Designing a Nanobody Against a Pseudonocardiaceae Adhesin

The target is an adhesin from Pseudonocardiaceae, possibly a single domain of it: MIDIDTTAARAIDELTTATGVGRQGGLRITCPDHSTDRDFELSIQPHPEVDDVVVVRDDVRVFLDPRAARALTGKVLDVRRRHAGRIHFGVYPQA

The starting nanobody, numbered sequentially along its chain, is: QVQLAESGGGLVQAGGSLRLSCAASGRLPIIIYMGWFRQAPGKERDFVAGIIVVSGSTYYADSVKGRFTITRDNYKNTLYLQMDSLKPEDTAVYYCKGLTVRRGDLEIESVWGQGTLVTVSS

Co-folded model of the target and the binder:
Amino acid sequence: MIDIDTTAARAIDELTTATGVGRQGGLRITCPDHSTDRDFELSIQPHPEVDDVVVVRDDVRVFLDPRAARALTGKVLDVRRRHAGRIHFGVYPQA
Amino acid sequence: QVQLAESGGGLVQAGGSLRLSCAASGRLPIIIYMGWFRQAPGKERDFVAGIIVVSGSTYYADSVKGRFTITRDNYKNTLYLQMDSLKPEDTAVYYCKGLTVRRGDLEIESVWGQGTLVTVSS
């Protein structure tokens, strides 16, 4: 299960608020079949997809497709950089 | 970078209709969300309608449900807002918003258009 750092939770809250997807919405992280475990795709969605793993922190939701959920087990999601409407997320091993 | 350009604003009588367009142009990155926001004089910028690009799912603010319709032309990268049954309280500058990502990066960028004015007279 991925852990969501406070900085990432804040950034996701801002993104879901700014897009109007509602309080049930969240950041979706997927790992496409044709990509490596390091190639993730991001989206903002009002609901998880049927088979998504849902991780909740501080009323913020992250939706993970099954491949992403496996690849991100034991990782922490956080924000590497923020600047002028850009958010760079990062994933790190848990200590 | 992606650039957004709105058009279609103008003056219309209450009960009338307008169709707004937002053309997305530029090279990489990938657009994952597009939406319409509006800012009335003296107020904050409020959400109107949004579309999730990959799924095509749409959603609306309560104040516009049943009157406004958001659509997107995938081939032209153009977002539309059909506004029917317009009311004076719909008067605002309407902004197009996009969220973009790059493949292989965990980066999301917010992009705004310059806005188009809609005035609804009583």

Every structure and binding effect here is a computed estimate that only experiments could confirm.

1. Could Y to T at position 33, together with L to M at position 99, give the binder a tighter hold on the target? No, the predicted hold is far looser. Originally, Y33 in CDR1 lies against the target's T19 and hydrogen bonds to its backbone, while L99 in CDR3 touches the target's L15 and T19. The variant cannot be placed reliably. Both mutations affect contacts with the same helix, so we cannot divide the blame, and the starting sequence remains the working design.

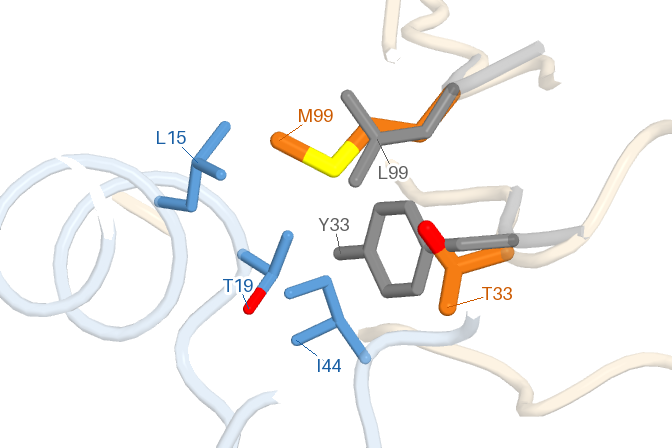
Y to T at position 33 and L to M at position 99, with old side chains in gray, new ones in orange and target residues L15, T19 and I44 in blue. Dashes in these pictures mark polar contacts in a single prediction; the description keeps to bonds found in a majority of the models.

2. Is E to T at position 109 an improvement over the working design? No, predicted binding is on par. In CDR3, E109 rests against the target's R86 and forms a salt bridge with it. Threonine keeps the contact without the charge pairing, which suggests that this bridge contributes little. We keep E109.

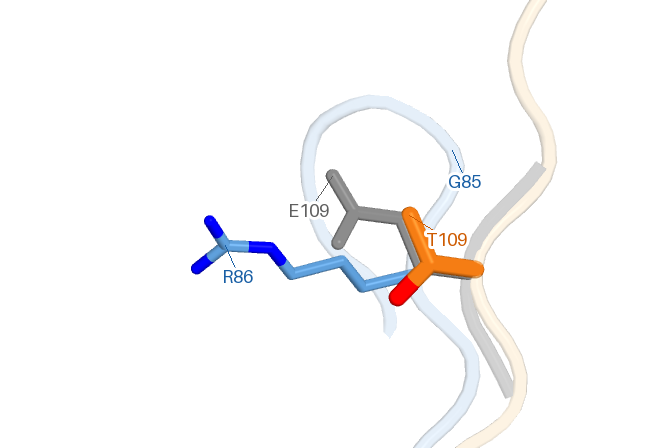
E to T at position 109, beside target residues G85 and R86.

3. Does Y to D at position 33 leave the binder binding better or worse? Far worse, by prediction. Tyrosine's contact and hydrogen bond with the target's T19 give way to a complex with no dependable arrangement. Aspartate is short and charged, and probably cannot replace the broad surface of a ring. The mutation is dropped.

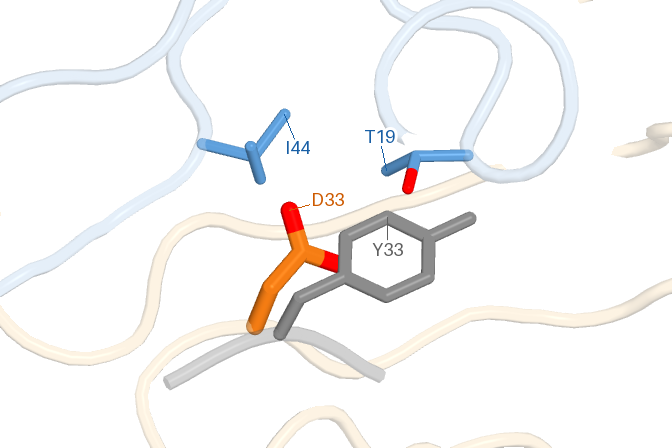
Y to D at position 33, with target residues T19 and I44.

4. With E to L at position 109, does the variant retain, exceed or fall short of the working design's binding? It is predicted to retain it. Leucine loses the salt bridge but still leans on the target's R86, as the binder's E107 now does too. Arginine has a hydrocarbon stem as well as a charged tip, so a nonpolar neighbor can plausibly suit it. The working design stands.

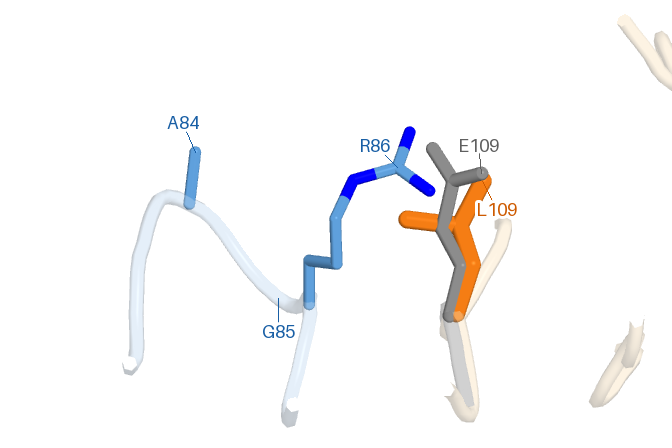
E to L at position 109, near target residues A84, G85 and R86.

5. Could Y to F at position 33 tighten the hold? No, the modelled hold stays similar. Phenylalanine lacks tyrosine's hydroxyl, so the hydrogen bond to the target's T19 backbone disappears while the ring stays against that residue. Set beside aspartate, this suggests that the ring matters more than the hydrogen bond. With nothing gained, Y33 stays.

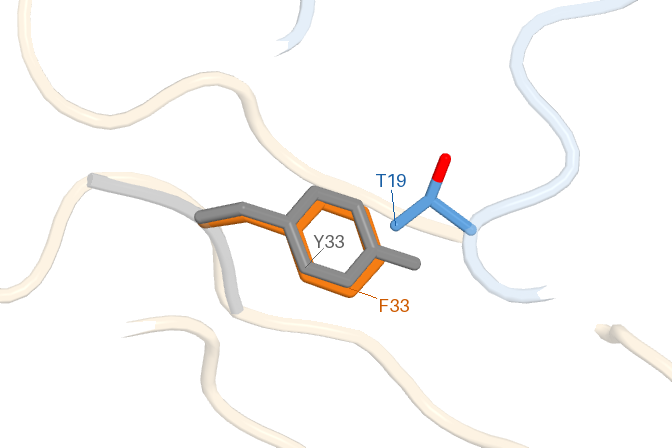
Y to F at position 33, next to the target's T19.

6. Is a design with D to Y at position 105 and E to Y at position 109 an improvement? No, its computed binding is on par. In CDR3, D105 only grazes the target's F40, and Y105 finds no lasting partner. Y109 gives up the salt bridge and lies against the target's G85 and R86. Both positions seem tolerant, although opposing effects could cancel. Neither mutation is kept.

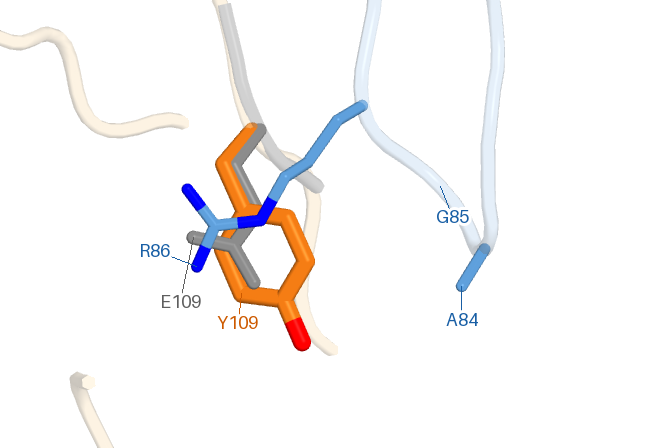
E to Y at position 109, with target residues A84, G85 and R86.

7. With Y to K at position 33, does the nanobody bind the target better or worse than the working design? It is predicted to bind far worse. Where tyrosine meets the target's T19, lysine yields no trustworthy placement of the binder. Both a negative and a positive side chain have now fared poorly while phenylalanine is tolerated, so an uncharged aromatic ring is the likely requirement. We stay with tyrosine.

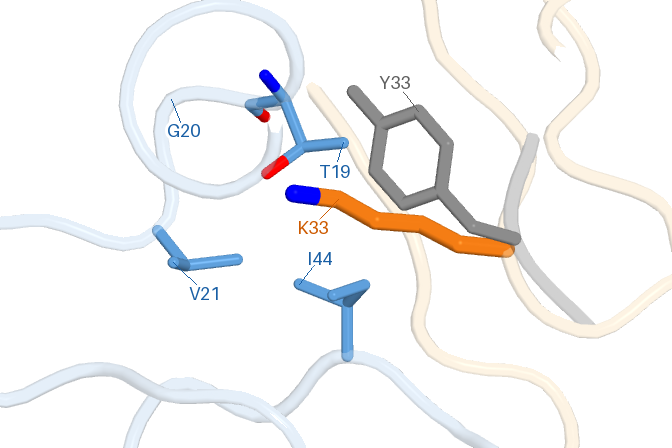
Y to K at position 33, overlaid on the earlier design's pose, with target residues T19, G20, V21 and I44.

8. Does I to L at position 32 retain, exceed or fall short of the working design's binding? It falls far short in the prediction. I32 in CDR1 touches S43 on a target strand, and with leucine the binder has no convincing position. That modest contact does not explain so large a loss. Isoleucine branches closer to the backbone and may help shape the loop, but that is conjecture. I32 remains.

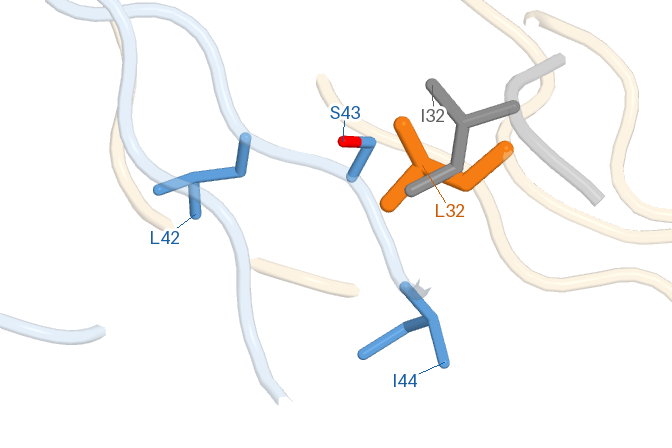
I to L at position 32, beside target residues L42, S43 and I44.

9. Could E to L at position 107 give a tighter hold? No, the expected hold is similar. In CDR3, E107 forms a salt bridge with the target's R86 and both touches and hydrogen bonds to its H88. Leucine loses the polar interactions but nestles against both residues. Surface contact apparently serves about as well here as charge pairing. The working design is unchanged.

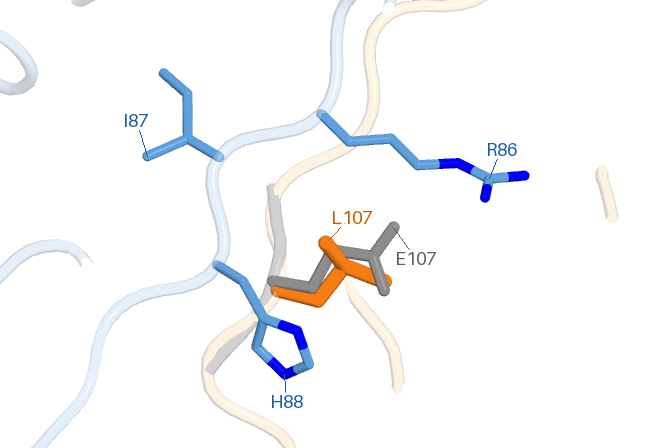
E to L at position 107, with target residues R86, I87 and H88.

10. Is L to W at position 106 an improvement for binding? Yes, a large predicted improvement. L106 in CDR3 sits among the target's F40, L42 and F89, with a backbone-to-backbone hydrogen bond to F89. Tryptophan preserves all of this and also reaches the target's I29, L72, L77 and V91, while the binder's E107 settles against the target's R86. The large ring system probably fills a hydrophobic pocket that leucine leaves partly empty. This becomes the working design.

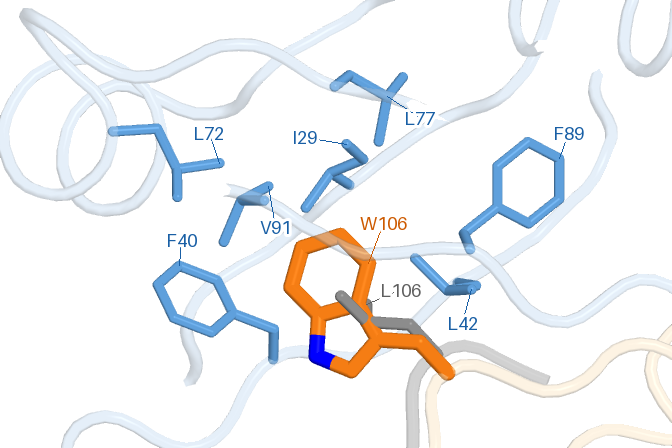
L to W at position 106, among target residues I29, F40, L42, L72, L77, F89 and V91.

11. Does I to Q at position 108 leave the nanobody binding its target better or worse? Far worse, as modelled. I108 in CDR3 presses against the target's L15, L42 and F89, and its backbone hydrogen bonds to that of the target's I87. With glutamine, no reliable complex emerges. A polar amide is likely costly to bury among these oily side chains, so we keep isoleucine.

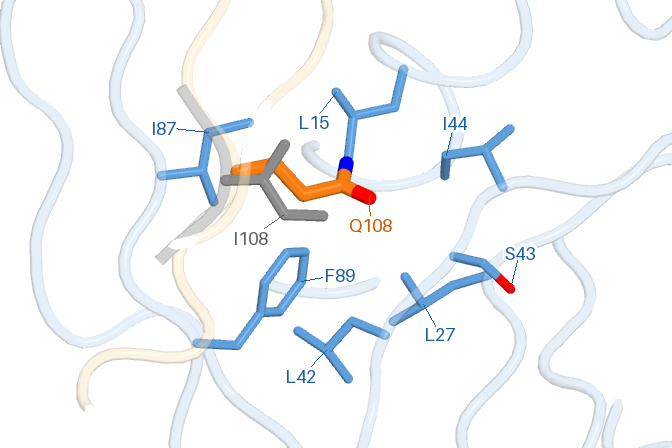
I to Q at position 108, overlaid on the earlier design's pose, with target residues including L15, L42, I87 and F89.

12. With L to Q at position 99, is the working design's binding retained, exceeded or not reached? Predicted binding falls far short. In the working design, L99 touches the target's L15, T19 and I44, whereas the glutamine variant cannot be positioned with any certainty. The two side chains are of broadly similar size, so polarity in a mostly hydrophobic patch is the likely problem. L99 stays.

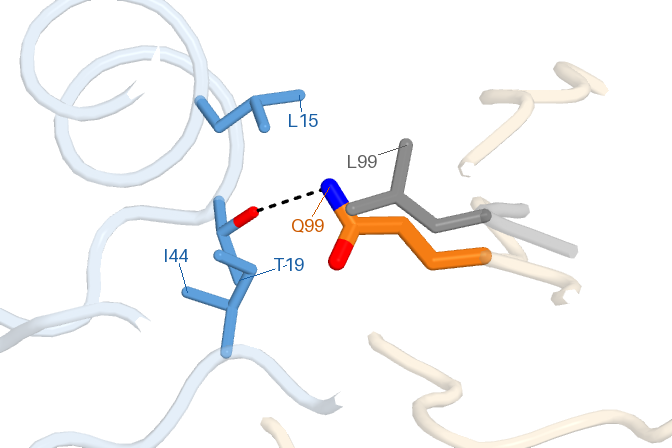
L to Q at position 99, with target residues L15, T19 and I44.

13. Could V to K at position 54 tighten the binder's hold? Yes, the predicted hold is tighter. V54 in CDR2 makes no consistent contact with the target, but the longer, positively charged lysine forms a salt bridge with the target's E41. The gain probably comes from adding an interaction without surrendering one. K54 joins W106 in the working design.

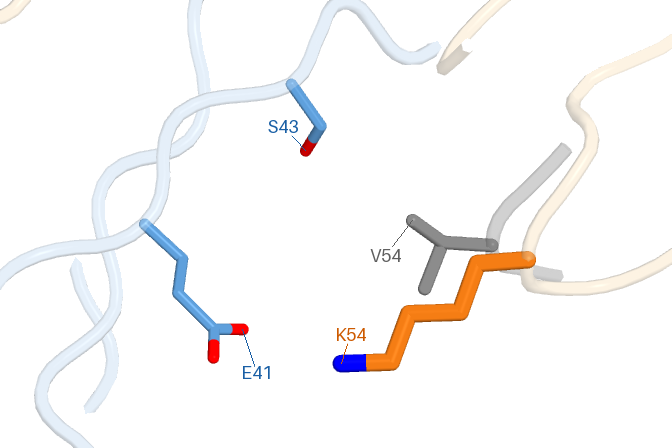
V to K at position 54, near target residues E41 and S43.

14. Is W to F at position 106 an improvement? No, it is a large step backward in predicted binding. Phenylalanine keeps the backbone hydrogen bond and touches the target's F40, L42, F89 and V91, but loses its I29, L72 and L77. Being aromatic seems insufficient: both leucine and phenylalanine lack the reach of tryptophan in this pocket. W106 is retained.

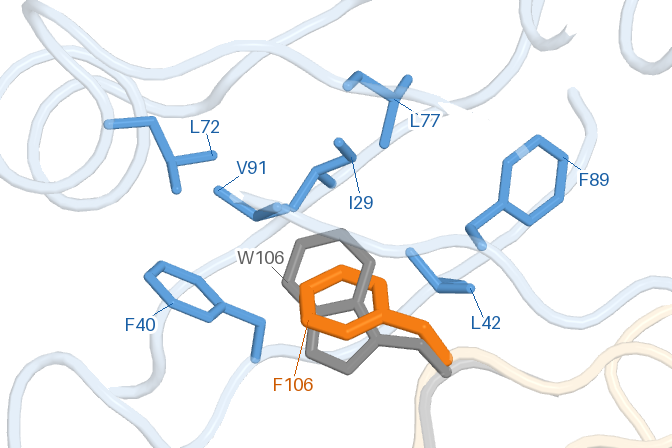
W to F at position 106, among target residues I29, F40, L42, L72, L77, F89 and V91.

15. Does a design with I to L at position 52 bind better or worse than the working design? Worse, according to the prediction. Either side chain at this CDR2 position touches the target's Q45 and P46. The difference appears nearby, where the binder's Y59 loses its hydrogen bond to the target's T19 backbone and its contact with G20. The altered branching may unsettle that neighbor, so I52 stays.

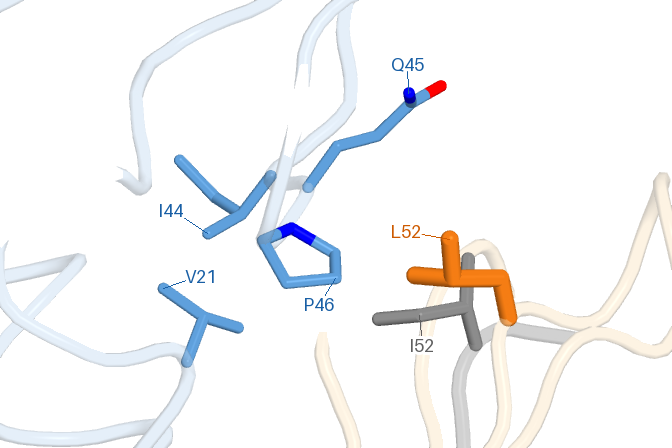
I to L at position 52, with target residues V21, I44, Q45 and P46.

16. Does L to W at position 99 retain, exceed or fall short of the working design's binding? Computed binding falls far short. Tryptophan keeps the target's T19 and I44 but trades L15 for A18, and the binder's Y33 picks up the target's V21. Meanwhile, the binder's Y59 and K97 lose their hydrogen bonds to the target backbone at T19 and A18, respectively. The extra bulk probably shifts the binder against the helix. Together with glutamine, this suggests a site that needs both a nonpolar side chain and a modest size. We keep leucine.

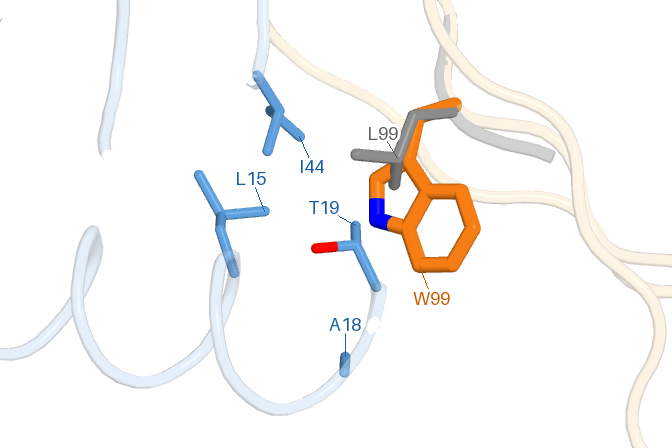
L to W at position 99, beside target residues L15, A18, T19 and I44.

17. Could Y to F at position 59, with K to D at position 97, give a tighter hold? No, the modelled hold is far looser. In CDR2, Y59 hydrogen bonds to the target's T19 backbone and touches G20 and V21, of which phenylalanine keeps only V21. In CDR3, K97 hydrogen bonds to the target's A18 backbone, whereas aspartate merely brushes A18 and T19. The binder's L99 also loses the target's L15. Backbone carbonyls near a helix end favor hydrogen bond donors, and both mutations remove one, which may explain the loss. We cannot separate their effects, and neither is kept.

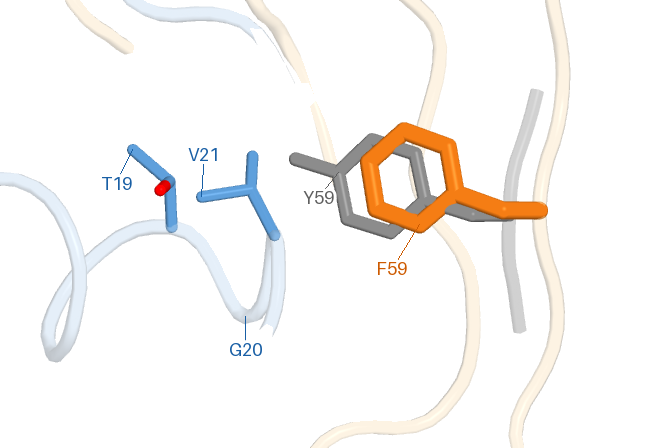
Y to F at position 59, with target residues T19, G20 and V21.

18. Is G to S at position 56, combined with V to L at position 101, an improvement? Yes, predicted binding improves. Position 56 in CDR2 has no stable target contact either way. In CDR3, V101 touches the target's L42, and the longer leucine also reaches its E41, against which the binder's R103 now rests. Elsewhere, the binder's I32 loses the target's S43, and its I108 loses F89. Closer contact around E41 could explain the gain, but serine might influence its own loop, so the credit belongs to the pair. Both enter the working design.

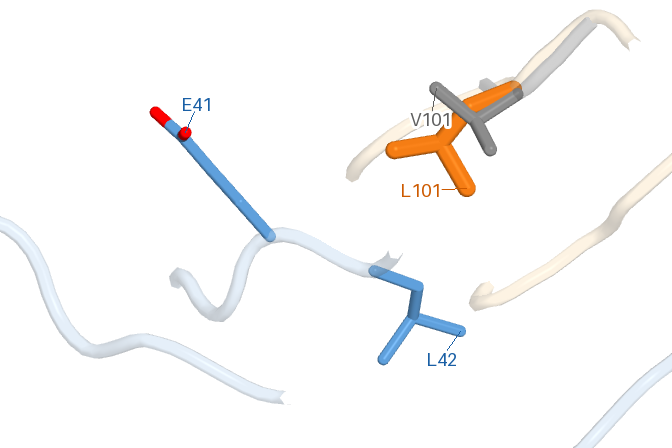
V to L at position 101, beside target residues E41 and L42.

The best design overall carries V to K at position 54, G to S at position 56, V to L at position 101 and L to W at position 106. It is predicted to bind far better than the start, with a confidently modelled interface.

Its sequence is: QVQLAESGGGLVQAGGSLRLSCAASGRLPIIIYMGWFRQAPGKERDFVAGIIVKSSSTYYADSVKGRFTITRDNYKNTLYLQMDSLKPEDTAVYYCKGLTLRRGDWEIESVWGQGTLVTVSS

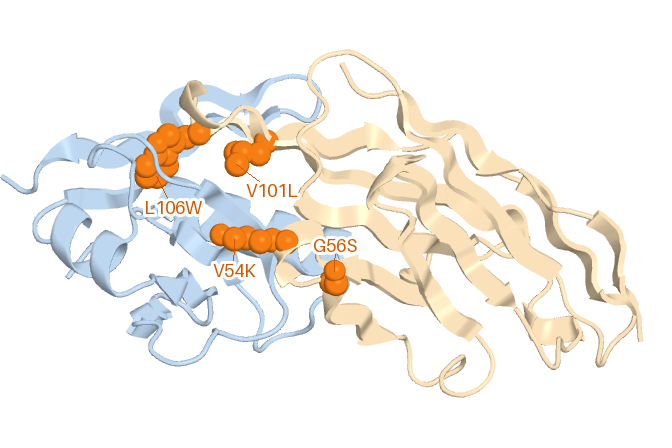
The whole final complex, with the target in pale blue, the binder in pale orange and the side chains that differ from the start as orange spheres.

So what does this target want from a binder? The predictions favor a CDR3 whose backbone pairs with the target's G85, I87 and F89 through binder positions 110, 108 and 106. They favor tryptophan at 106, in the pocket lined by the target's I29, F40, L42, F89 and V91, and a hydrophobic side chain such as isoleucine at 108.

Around the target's helix at L15, A18 and T19, they favor an aromatic ring at binder position 33 and leucine at 99, supported by the framework's F37 and F47. The hydrogen bond donors Y59 and K97 look worth keeping, though they are only tested together. Near the target's E41, they favor lysine at 54 alongside the binder's existing R103, even though K54 ends up close to the like-charged R28 of the target. Leucine at 101 is favored in combination with serine at 56. Binder positions 107 and 109, facing the target's R86, appear tolerant, since either can lose its charge at little predicted cost.

The predictions argue against charge at binder position 33, glutamine at 99 or 108, tryptophan's bulk at 99 and a smaller side chain at 106. They also disfavor replacing isoleucine with leucine at 32 or 52, however conservative that mutation looks.